# Mutating an antibody Fv against a bacterial NIL domain-containing protein

The target is a NIL domain-containing protein from bacteria: MRDRLRLTFEKDKVAEPAVCQMAKQFDVTFSIRRANIETDSGWMDLELQGSDAEIDRAIEYLEGLGVRVTPAGGDVMVG

The starting Fv, with VH and VL each numbered sequentially: VH: QVQLVESGGGVVQPGRSLRLSCAASGFTLSDYTMHWVRQAPGKGLEWVAVIWLDEERKYYTDSVKGRFTISRDNSKNTLYLQMNTLRAEDTAVYYCARMLLRVGPKFVKFMDVWGKGTTVTVSS VL: DIQMTQSPSSLSASVGDRVTITCRASQSVKNDLNWYQQKPGKAPKLLIYAASSLQSGVPSRFSGSGSGTDFTLTISSLQPEDFATYYCQQTYSYPFTFGGGTKVEIK

The predicted pose of the binder on its target:
């Protein structure tokens, strides 16, 4: 399975090794498609590959750390 | 003091609709995955639905897909379950539950706060 | 869906007995397994999370063990207040299914 996500890192969250720790804990692989990382904020477009269960667990982990995770691409215009 | 209170249960005929509410106090509802769990009379617990923090992901047990919709209103700190096309087998006590995703640095998933339940009876 | 098979469905035991309840998953849920206690007319209460971690405020006579597909809840010395129904729940893959429950009756 593949899932395209935008990770948004707000104040204080950019210093956390969130993607590295995610990759160590879950049976997923990822590809960074685009990123813009500043000192205290940023965003990253990831493509995750794994089983549906492992992708869900990885996203739940990231959200639990306070990383905002939204779908990347398509026609989703959700505010 | 962390609390969940369900409401909106009642007796309805098959094919009708009900909306359940779950009011949260003592915490911000949108910081957690929120779940509905039901229990038919004399039976075990059945997981029903989840809504995630970002509201983009929702999952349902198969028997309610297409009929039930989970949602929330962050301004009212309230979770909802819209139940359409009700059937006799939907008769149950419905609980809302908060799922904790961390204990300290550890990733975990368990339902740490439950409401007291609201009863839905679907009968002719 | 991951099916959770809980056994026994009921048991009777005396105060002080060691009680063991098992839960089997139809496929691996790793350590994503919780145990809940439910007394009549009340909402469930968490006892054990992550297969073996004891929730705060839960008496140490409760313990959990297992991983993958086979899990056990143990009550080392049954007390009168332990009369209840116990449920396992996997939280590895949606839907987060529960076991069928085990009713523990005190003789």
């Amino acid at each position: 399975m593949r899932d395209r996500l935008r990770l948004t890192f707000e104040k204080d969250k950019v210093a956390e090794p969130a993607v590295c720790q995610m990759a160590k804990q879950f049976d997923v692989t990822f590809s960074i498609r685009r990123a813009n990382i500043e000192t205290d904020s940023g965003w990253m477009d990831l493509e995750l590959q794994g089983s549906d269960a492992e992708i869900d667990r990885a996203i739940e982990y990231l959200e639990g750390l306070g990383v905002r995770v939204t779908p990347a691409g398509g026609d989703v215009m959700v505010g | 003091q962390v609390q969940l209170v369900e409401s909106g249960g009642g007796v309805v005929q098959p094919g009708r609709s009900l909306r359940l509410s779950c009011a949260a106090s003592g915490f911000t509802l949108s910081d957690y995955t929120m779940h509905w769990v039901r229990q038919a009379p004399g039976k075990g617990l059945e997981w029903v639905a989840v809504i995630w923090l970002d509201e983009e992901r929702k999952y349902y047990t198969d028997s309610v897909k297409g009929r039930f919709t989970i949602s929330r209103d962050n301004s009212k700190n309230t979770l909802y379950l819209q139940m359409n096309t009700l059937r006799a087998e939907d008769t149950a006590v419905y609980y809302c539950a908060r799922m904790l995703l961390r204990v300290g640095p550890k990733f975990v998933k368990f339902m740490d706060v439950w409401g007291k339940g609201t009863t839905v009876t679907v009968s002719s | 869906d991951i099916q959770m098979t809980q056994s026994p469905s009921s048991l009777s035991a005396s105060v002080g007995d060691r009680v063991t309840i098992t839960c089997r998953a139809s496929q691996s849920v790793k350590n994503d397994l919780n145990w809940y206690q439910q007394k009549p007319g009340k909402a469930p209460k968490l006892l054990i999370y992550a297969a073996s971690s004891l929730q705060s405020g839960v008496p140490s006579r409760f313990s959990g063990s297992g991983s993958g597909t086979d899990f056990t809840l143990t009550i080392s010395s049954l007390q009168p207040e332990d009369f209840a129904t116990y449920y396992c729940q996997q939280t590895y893959s949606y839907p987060f299914t529960f076991g069928g429950g085990t009713k523990v009756e005190i003789k």

All structures and mutation effects described here come from computational predictions, not from measurements.

## VH E55P

With VH E55P, the Fv is predicted to bind the target more strongly. Neither glutamate nor proline holds a steady contact from this CDR-H2 position, and neighbouring VH E56 stops resting on target P71, so the contacts do not explain the gain. Proline may stiffen the loop, or shedding a negative charge may help near an acidic surface. This design becomes the running best.

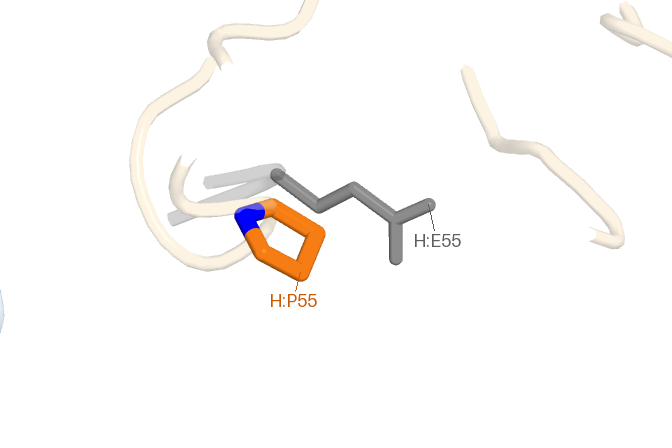
VH E55P, with the old side chain gray and the new one orange; target residues, blue in these close-ups, are too distant to appear here. Only one of the repeated predictions is pictured each time, with dashes for its possible hydrogen bonds; the text follows the consensus of the predictions, so the two can differ.

## VH R102I

For VH R102I, predicted binding stays about level. The CDR-H3 arginine hydrogen-bonds to the backbone of target G64 and lies against L65, whereas isoleucine makes no lasting contact. VH L101 also leaves target G64, but VH V103 settles onto target Y61, G64 and L65, which may offset the losses. The running best is unchanged.

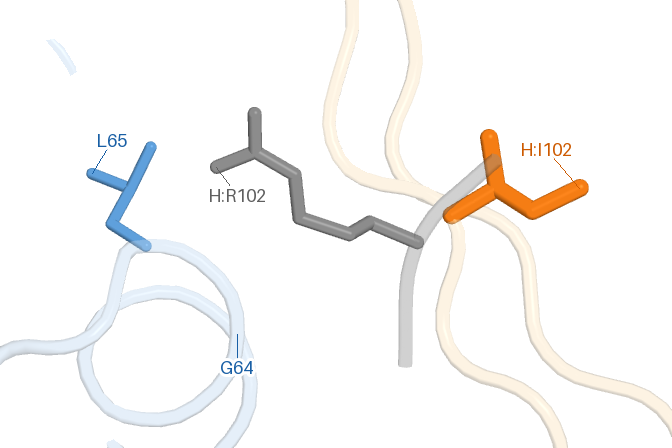
VH R102I with target G64 and L65.

## VH F107M

VH F107M seems to hurt modelled binding badly. In CDR-H3, phenylalanine packs against target F26, R57, E60 and Y61. Methionine keeps three of these and adds a backbone hydrogen bond to target Q25, but loses target R57, while the salt bridge from VH R57 to target D3 disappears. A flexible chain is probably a poor substitute for a flat ring between two aromatic residues.

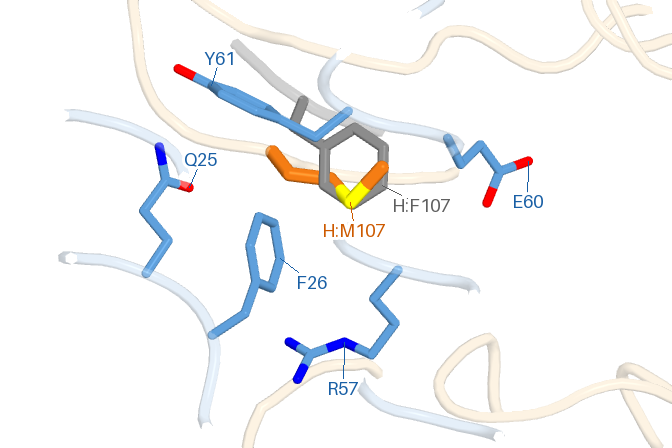
VH F107M with target Q25, F26, R57, E60 and Y61.

## VL Y94L

Compared with the running best, VL Y94L produces much looser predicted binding. The CDR-L3 tyrosine hydrogen-bonds to E60, on a target helix. Leucine has no polar group to offer that carboxylate, a plausible cause of the drop, although the mutant cannot be placed reliably enough to read its contacts.

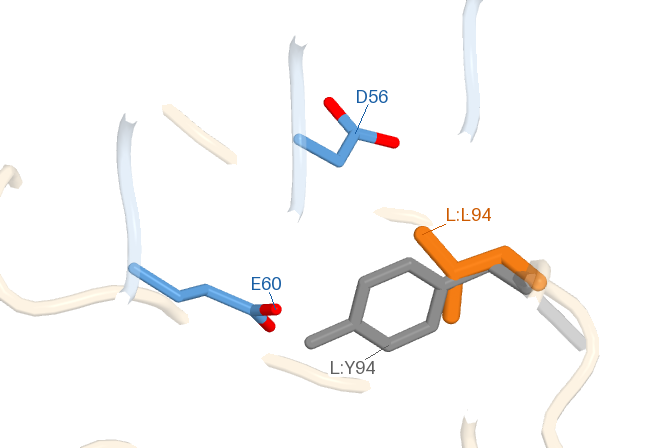
VL Y94L laid onto the earlier design's pose, with target D56 and E60.

## VL Y94H

Next comes VL Y94H, and computed binding worsens. Histidine only grazes target D56 and E60, without tyrosine's hydrogen bond, and VH Y59 no longer packs against target D56. Its polar ring may suit these acidic neighbours better than leucine does, yet be too short to replace tyrosine.

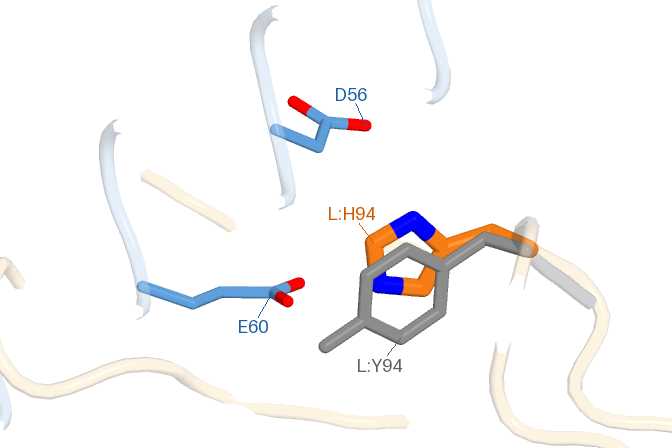
VL Y94H with target D56 and E60.

## VL Y92M

If the Fv carries VL Y92M, it is expected to bind far less strongly. This CDR-L3 tyrosine lies across target A53, E54 and R57 and hydrogen-bonds to E54. The mutant has no dependable modelled position. Methionine lacks both the broad ring and the hydroxyl, and either loss could be responsible.

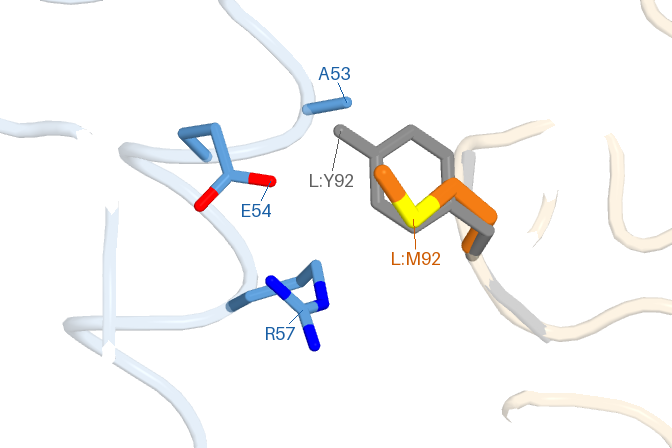
VL Y92M laid onto the earlier design's pose, with target A53, E54 and R57.

## VH F107K

With VH F107K, predicted binding falls steeply, and it becomes unclear how the Fv would sit on the target. Lysine removes the ring that contacts target F26, R57, E60 and Y61. Although it could in principle pair with E60, it would also bring a positive charge near target R57 and into a partly nonpolar site.

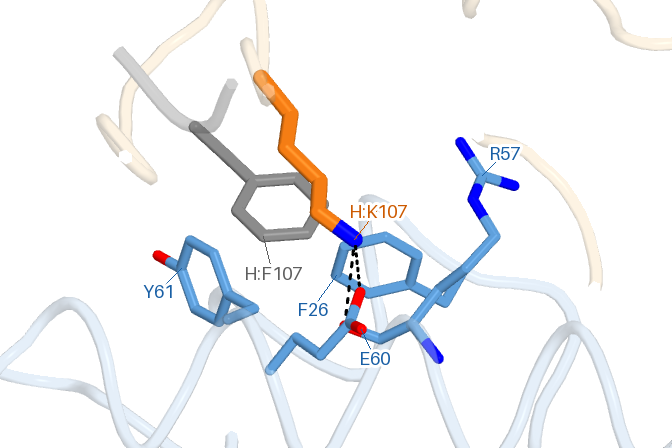
VH F107K with target F26, R57, E60 and Y61.

## VH L101Y

VH L101Y appears to weaken binding in the prediction. Leucine, in CDR-H3, rests on target E60 and G64. Tyrosine keeps both and reaches E63, but VH Y59 loses its hydrogen bond and packing with target D56. The larger ring may shift the Fv enough to trade a useful contact for a lesser one.

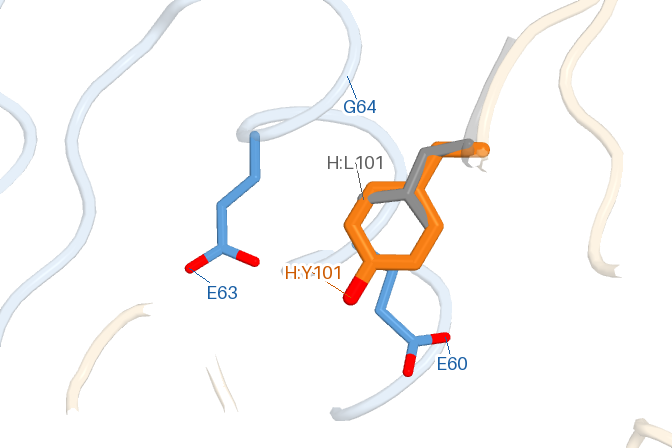
VH L101Y with target E60, E63 and G64.

## VH W52V

Relative to the running best, VH W52V gives far weaker computed binding. The CDR-H2 tryptophan covers target D56, I59 and E60, spanning a turn of helix. No trustworthy complex emerges with valine, which is probably too small to cover that surface and shield the hydrophobic I59.

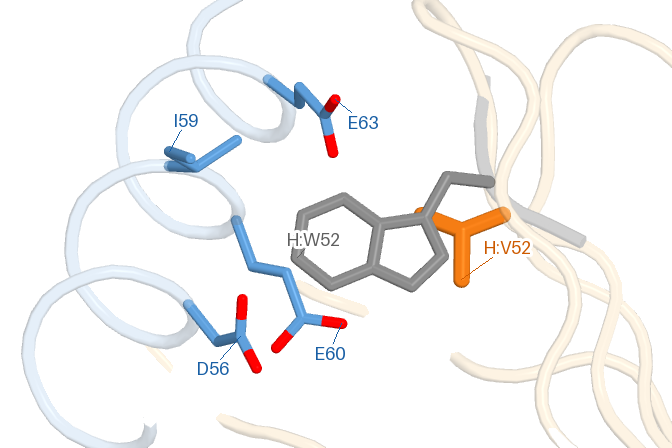
VH W52V with target D56, I59, E60 and E63.

## VL Y94F

The mutation here is VL Y94F, and predicted binding deteriorates sharply, leaving the Fv's placement uncertain. Phenylalanine keeps tyrosine's ring and removes only the hydroxyl that bonds to target E60. This is direct support for the inference that the polar tip matters and that aromatic bulk alone is insufficient.

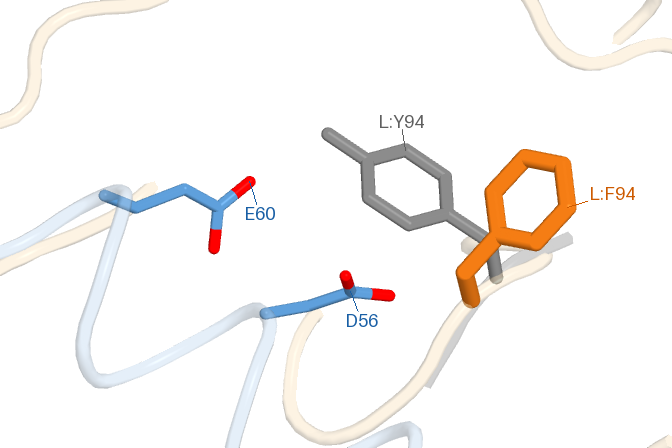
VL Y94F laid onto the earlier design's pose, with target D56 and E60.

## VH R57K

Given VH R57K, the Fv is predicted to bind much less tightly. The CDR-H2 arginine forms a salt bridge with D3, on a target strand, while lysine merely brushes target I59. VH L53 also loses its packing on target E63, and VH D54 comes close to that like charge. Keeping the positive charge is not enough, so arginine's reach and broad guanidinium group probably matter.

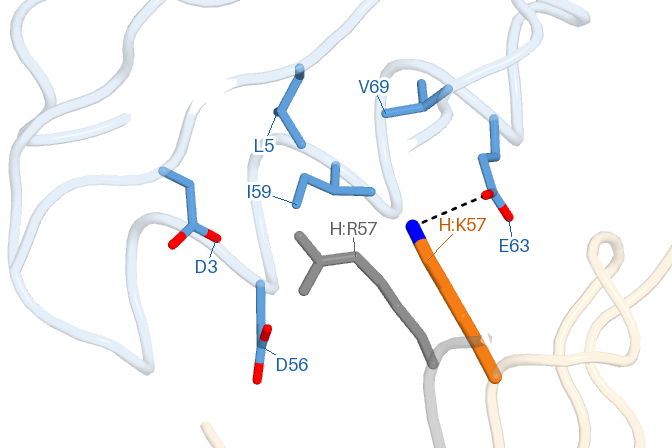
VH R57K with target D3, L5, D56, I59, E63 and V69.

## VH F107H

For VH F107H, the direction of predicted binding is downward. Histidine retains phenylalanine's packing on target F26 and R57 and hydrogen-bonds to E60, but loses Y61. The salt bridge from VH R57 to target D3 also goes. The penalty is smaller than with methionine or lysine, suggesting that a flat ring preserves part of the fit.

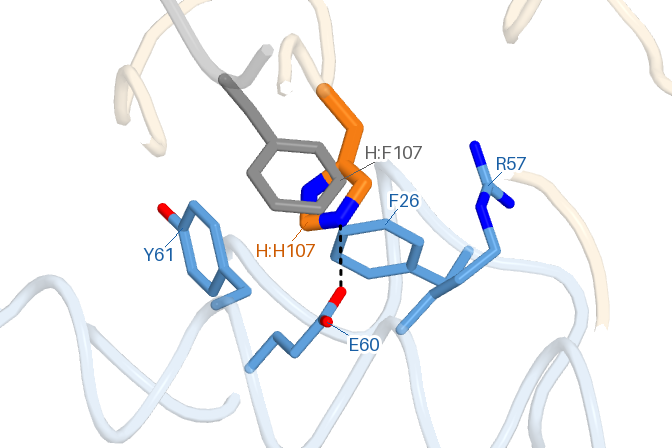
VH F107H, with the old binder laid onto the new pose, beside target F26, R57, E60 and Y61.

## VH L53D

VH L53D looks very damaging to modelled binding. The CDR-H2 leucine lies against target E63, and the aspartate mutant yields no convincing arrangement. Replacing a nonpolar contact with a carboxylate beside a glutamate would be expected to remove packing and introduce repulsion.

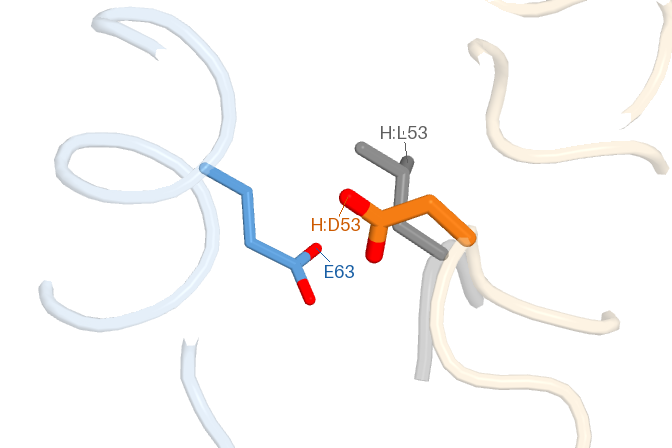
VH L53D laid onto the earlier design's pose, with target E63.

## VL Y94T

Set against the running best, VL Y94T produces much poorer predicted binding. Tyrosine's bond to target E60 vanishes, threonine finds no stable partner, and nearby VL Y92 stops packing on target E54. Threonine has a hydroxyl, but presumably holds it too close to the backbone to reach the glutamate.

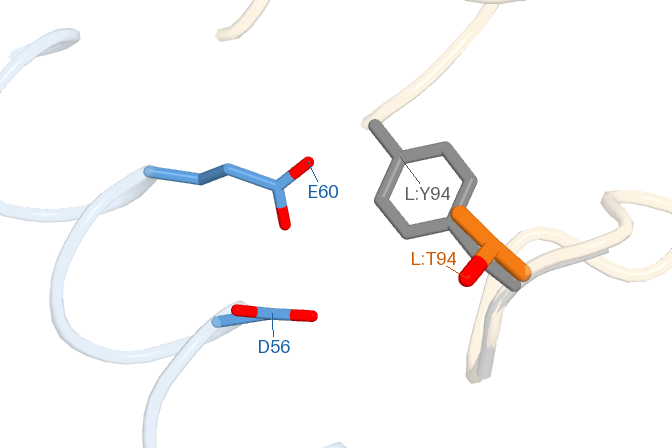
VL Y94T with target D56 and E60.

## VH D54L

Now the mutation is VH D54L, and computed binding declines. In the running best, this CDR-H2 aspartate rests against T70 on a target strand. Leucine only skims target E63, V69 and T70, and VH F107 loses contact with target R57. Removing an acid near E63 might sound helpful, but the small polar side chain seems to fit this spot better.

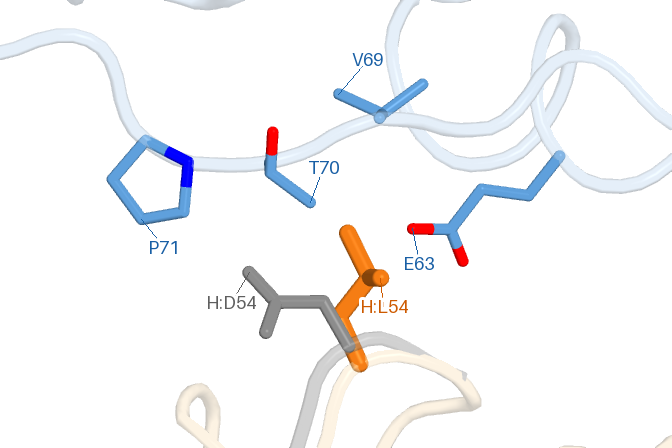
VH D54L with target E63, V69, T70 and P71.

## VH V103P

If VH V103P is introduced, the Fv is expected to bind more strongly. Valine has no steady contact in the running best, whereas proline packs against target Y61, G64 and L65. VH G104 and F107 gain backbone hydrogen bonds to target Q25, and VL Y94 adds packing on target E60, though VH F107 lets go of target R57.

Proline may hold CDR-H3 in a shape that fits the helix, where the missing side chain of G64 allows a close approach. This design, which retains VH E55P, becomes the running best.

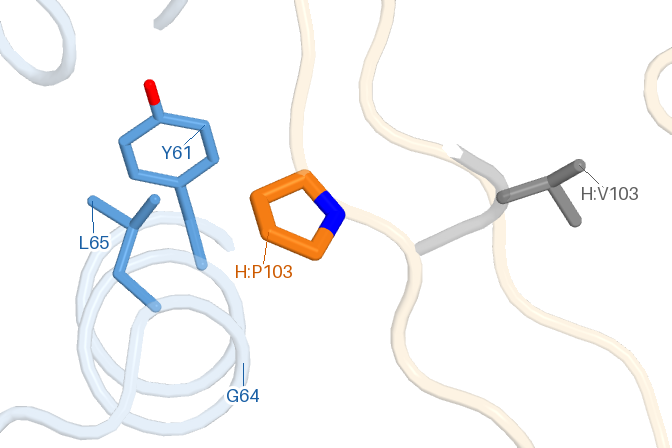
VH V103P, with the old binder laid onto the new pose, beside target Y61, G64 and L65.

## VH F107Y

With VH F107Y, predicted binding moves down. Tyrosine keeps phenylalanine's contacts with target Q25, F26, E60 and Y61, and adds packing on target R57 and a hydrogen bond to E60. However, VH D54 loses target E63 and T70, and VL Y94 no longer packs on target E60. As with histidine, a new bond to E60 brings no net gain, perhaps because it disturbs the fit elsewhere.

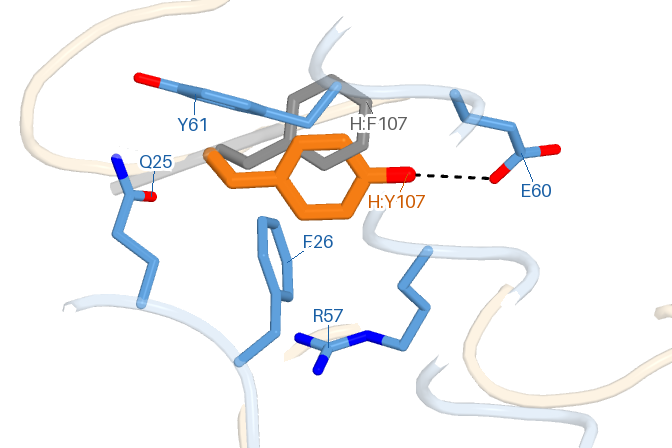
VH F107Y with target Q25, F26, R57, E60 and Y61.

## VH L53Y

VH L53Y seems to reduce binding in the model. Tyrosine keeps leucine's contact with target E63 and extends to R68. Meanwhile, VH D54 loses its backbone hydrogen bond to target E63 and its packing on T70, and VH L101 leaves target G64. The ring costs less than aspartate does here, but its bulk may displace its neighbours.

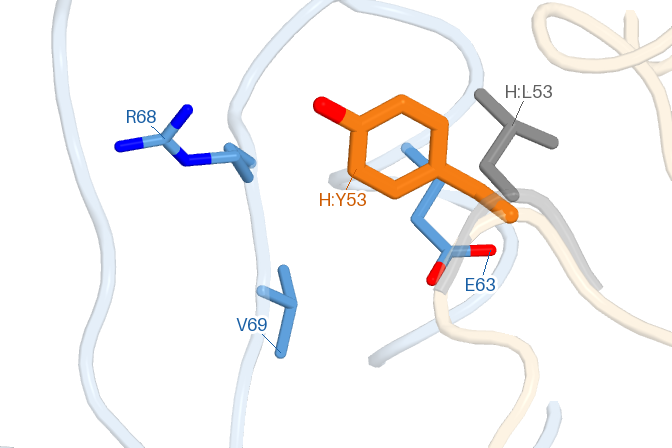
VH L53Y with target E63, R68 and V69.

## The resulting design

The best design overall combines VH E55P and VH V103P. It is predicted to bind far better than the starting Fv, with a confidently modelled interface.

Its sequence is: VH: QVQLVESGGGVVQPGRSLRLSCAASGFTLSDYTMHWVRQAPGKGLEWVAVIWLDPERKYYTDSVKGRFTISRDNSKNTLYLQMNTLRAEDTAVYYCARMLLRPGPKFVKFMDVWGKGTTVTVSS VL: DIQMTQSPSSLSASVGDRVTITCRASQSVKNDLNWYQQKPGKAPKLLIYAASSLQSGVPSRFSGSGSGTDFTLTISSLQPEDFATYYCQQTYSYPFTFGGGTKVEIK

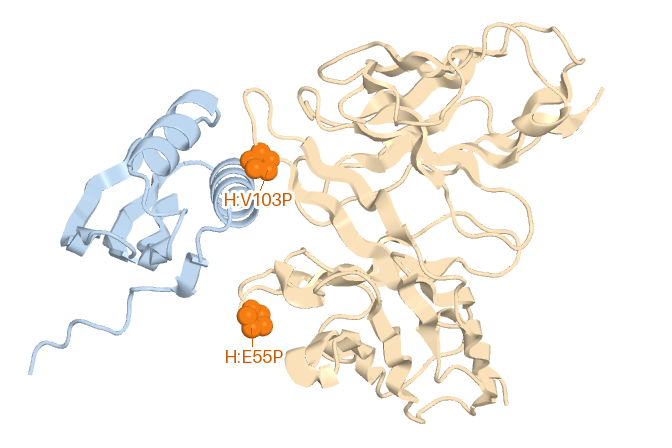
The final complex, with the target pale blue, the Fv pale orange and the side chains of VH E55P and V103P as orange spheres.

## What this target wants from a binder

The predictions favor a binder that covers the helical surface from target A53 to L65 with well-fitted aromatic side chains. These are tryptophan at VH 52 over target D56, I59 and E60, phenylalanine at VH 107 against target F26, E60 and Y61, and tyrosine at VL 92 along target A53, E54 and R57.

The target's acids appear to need partners with the proper reach, notably tyrosine at VL 94 for E60 and arginine at VH 57 for D3. VH Y59 bonds to target D56, VH K109 pairs with target E60, VL K30 with target D27 and E54, and VL D32 with target R57, although these four binder positions are untested.

Around that core, the predictions favor leucine at VH 53 and 101, aspartate at VH 54, and proline at VH 55 and 103, two loop positions that initially make no steady contact. VH 102 tolerates isoleucine in place of arginine. The predictions argue against removing the central rings, shortening the partners of the target's acids, placing an acid at VH 53 beside target E63, or adding bulk or polar groups that gain a local contact at the expense of others.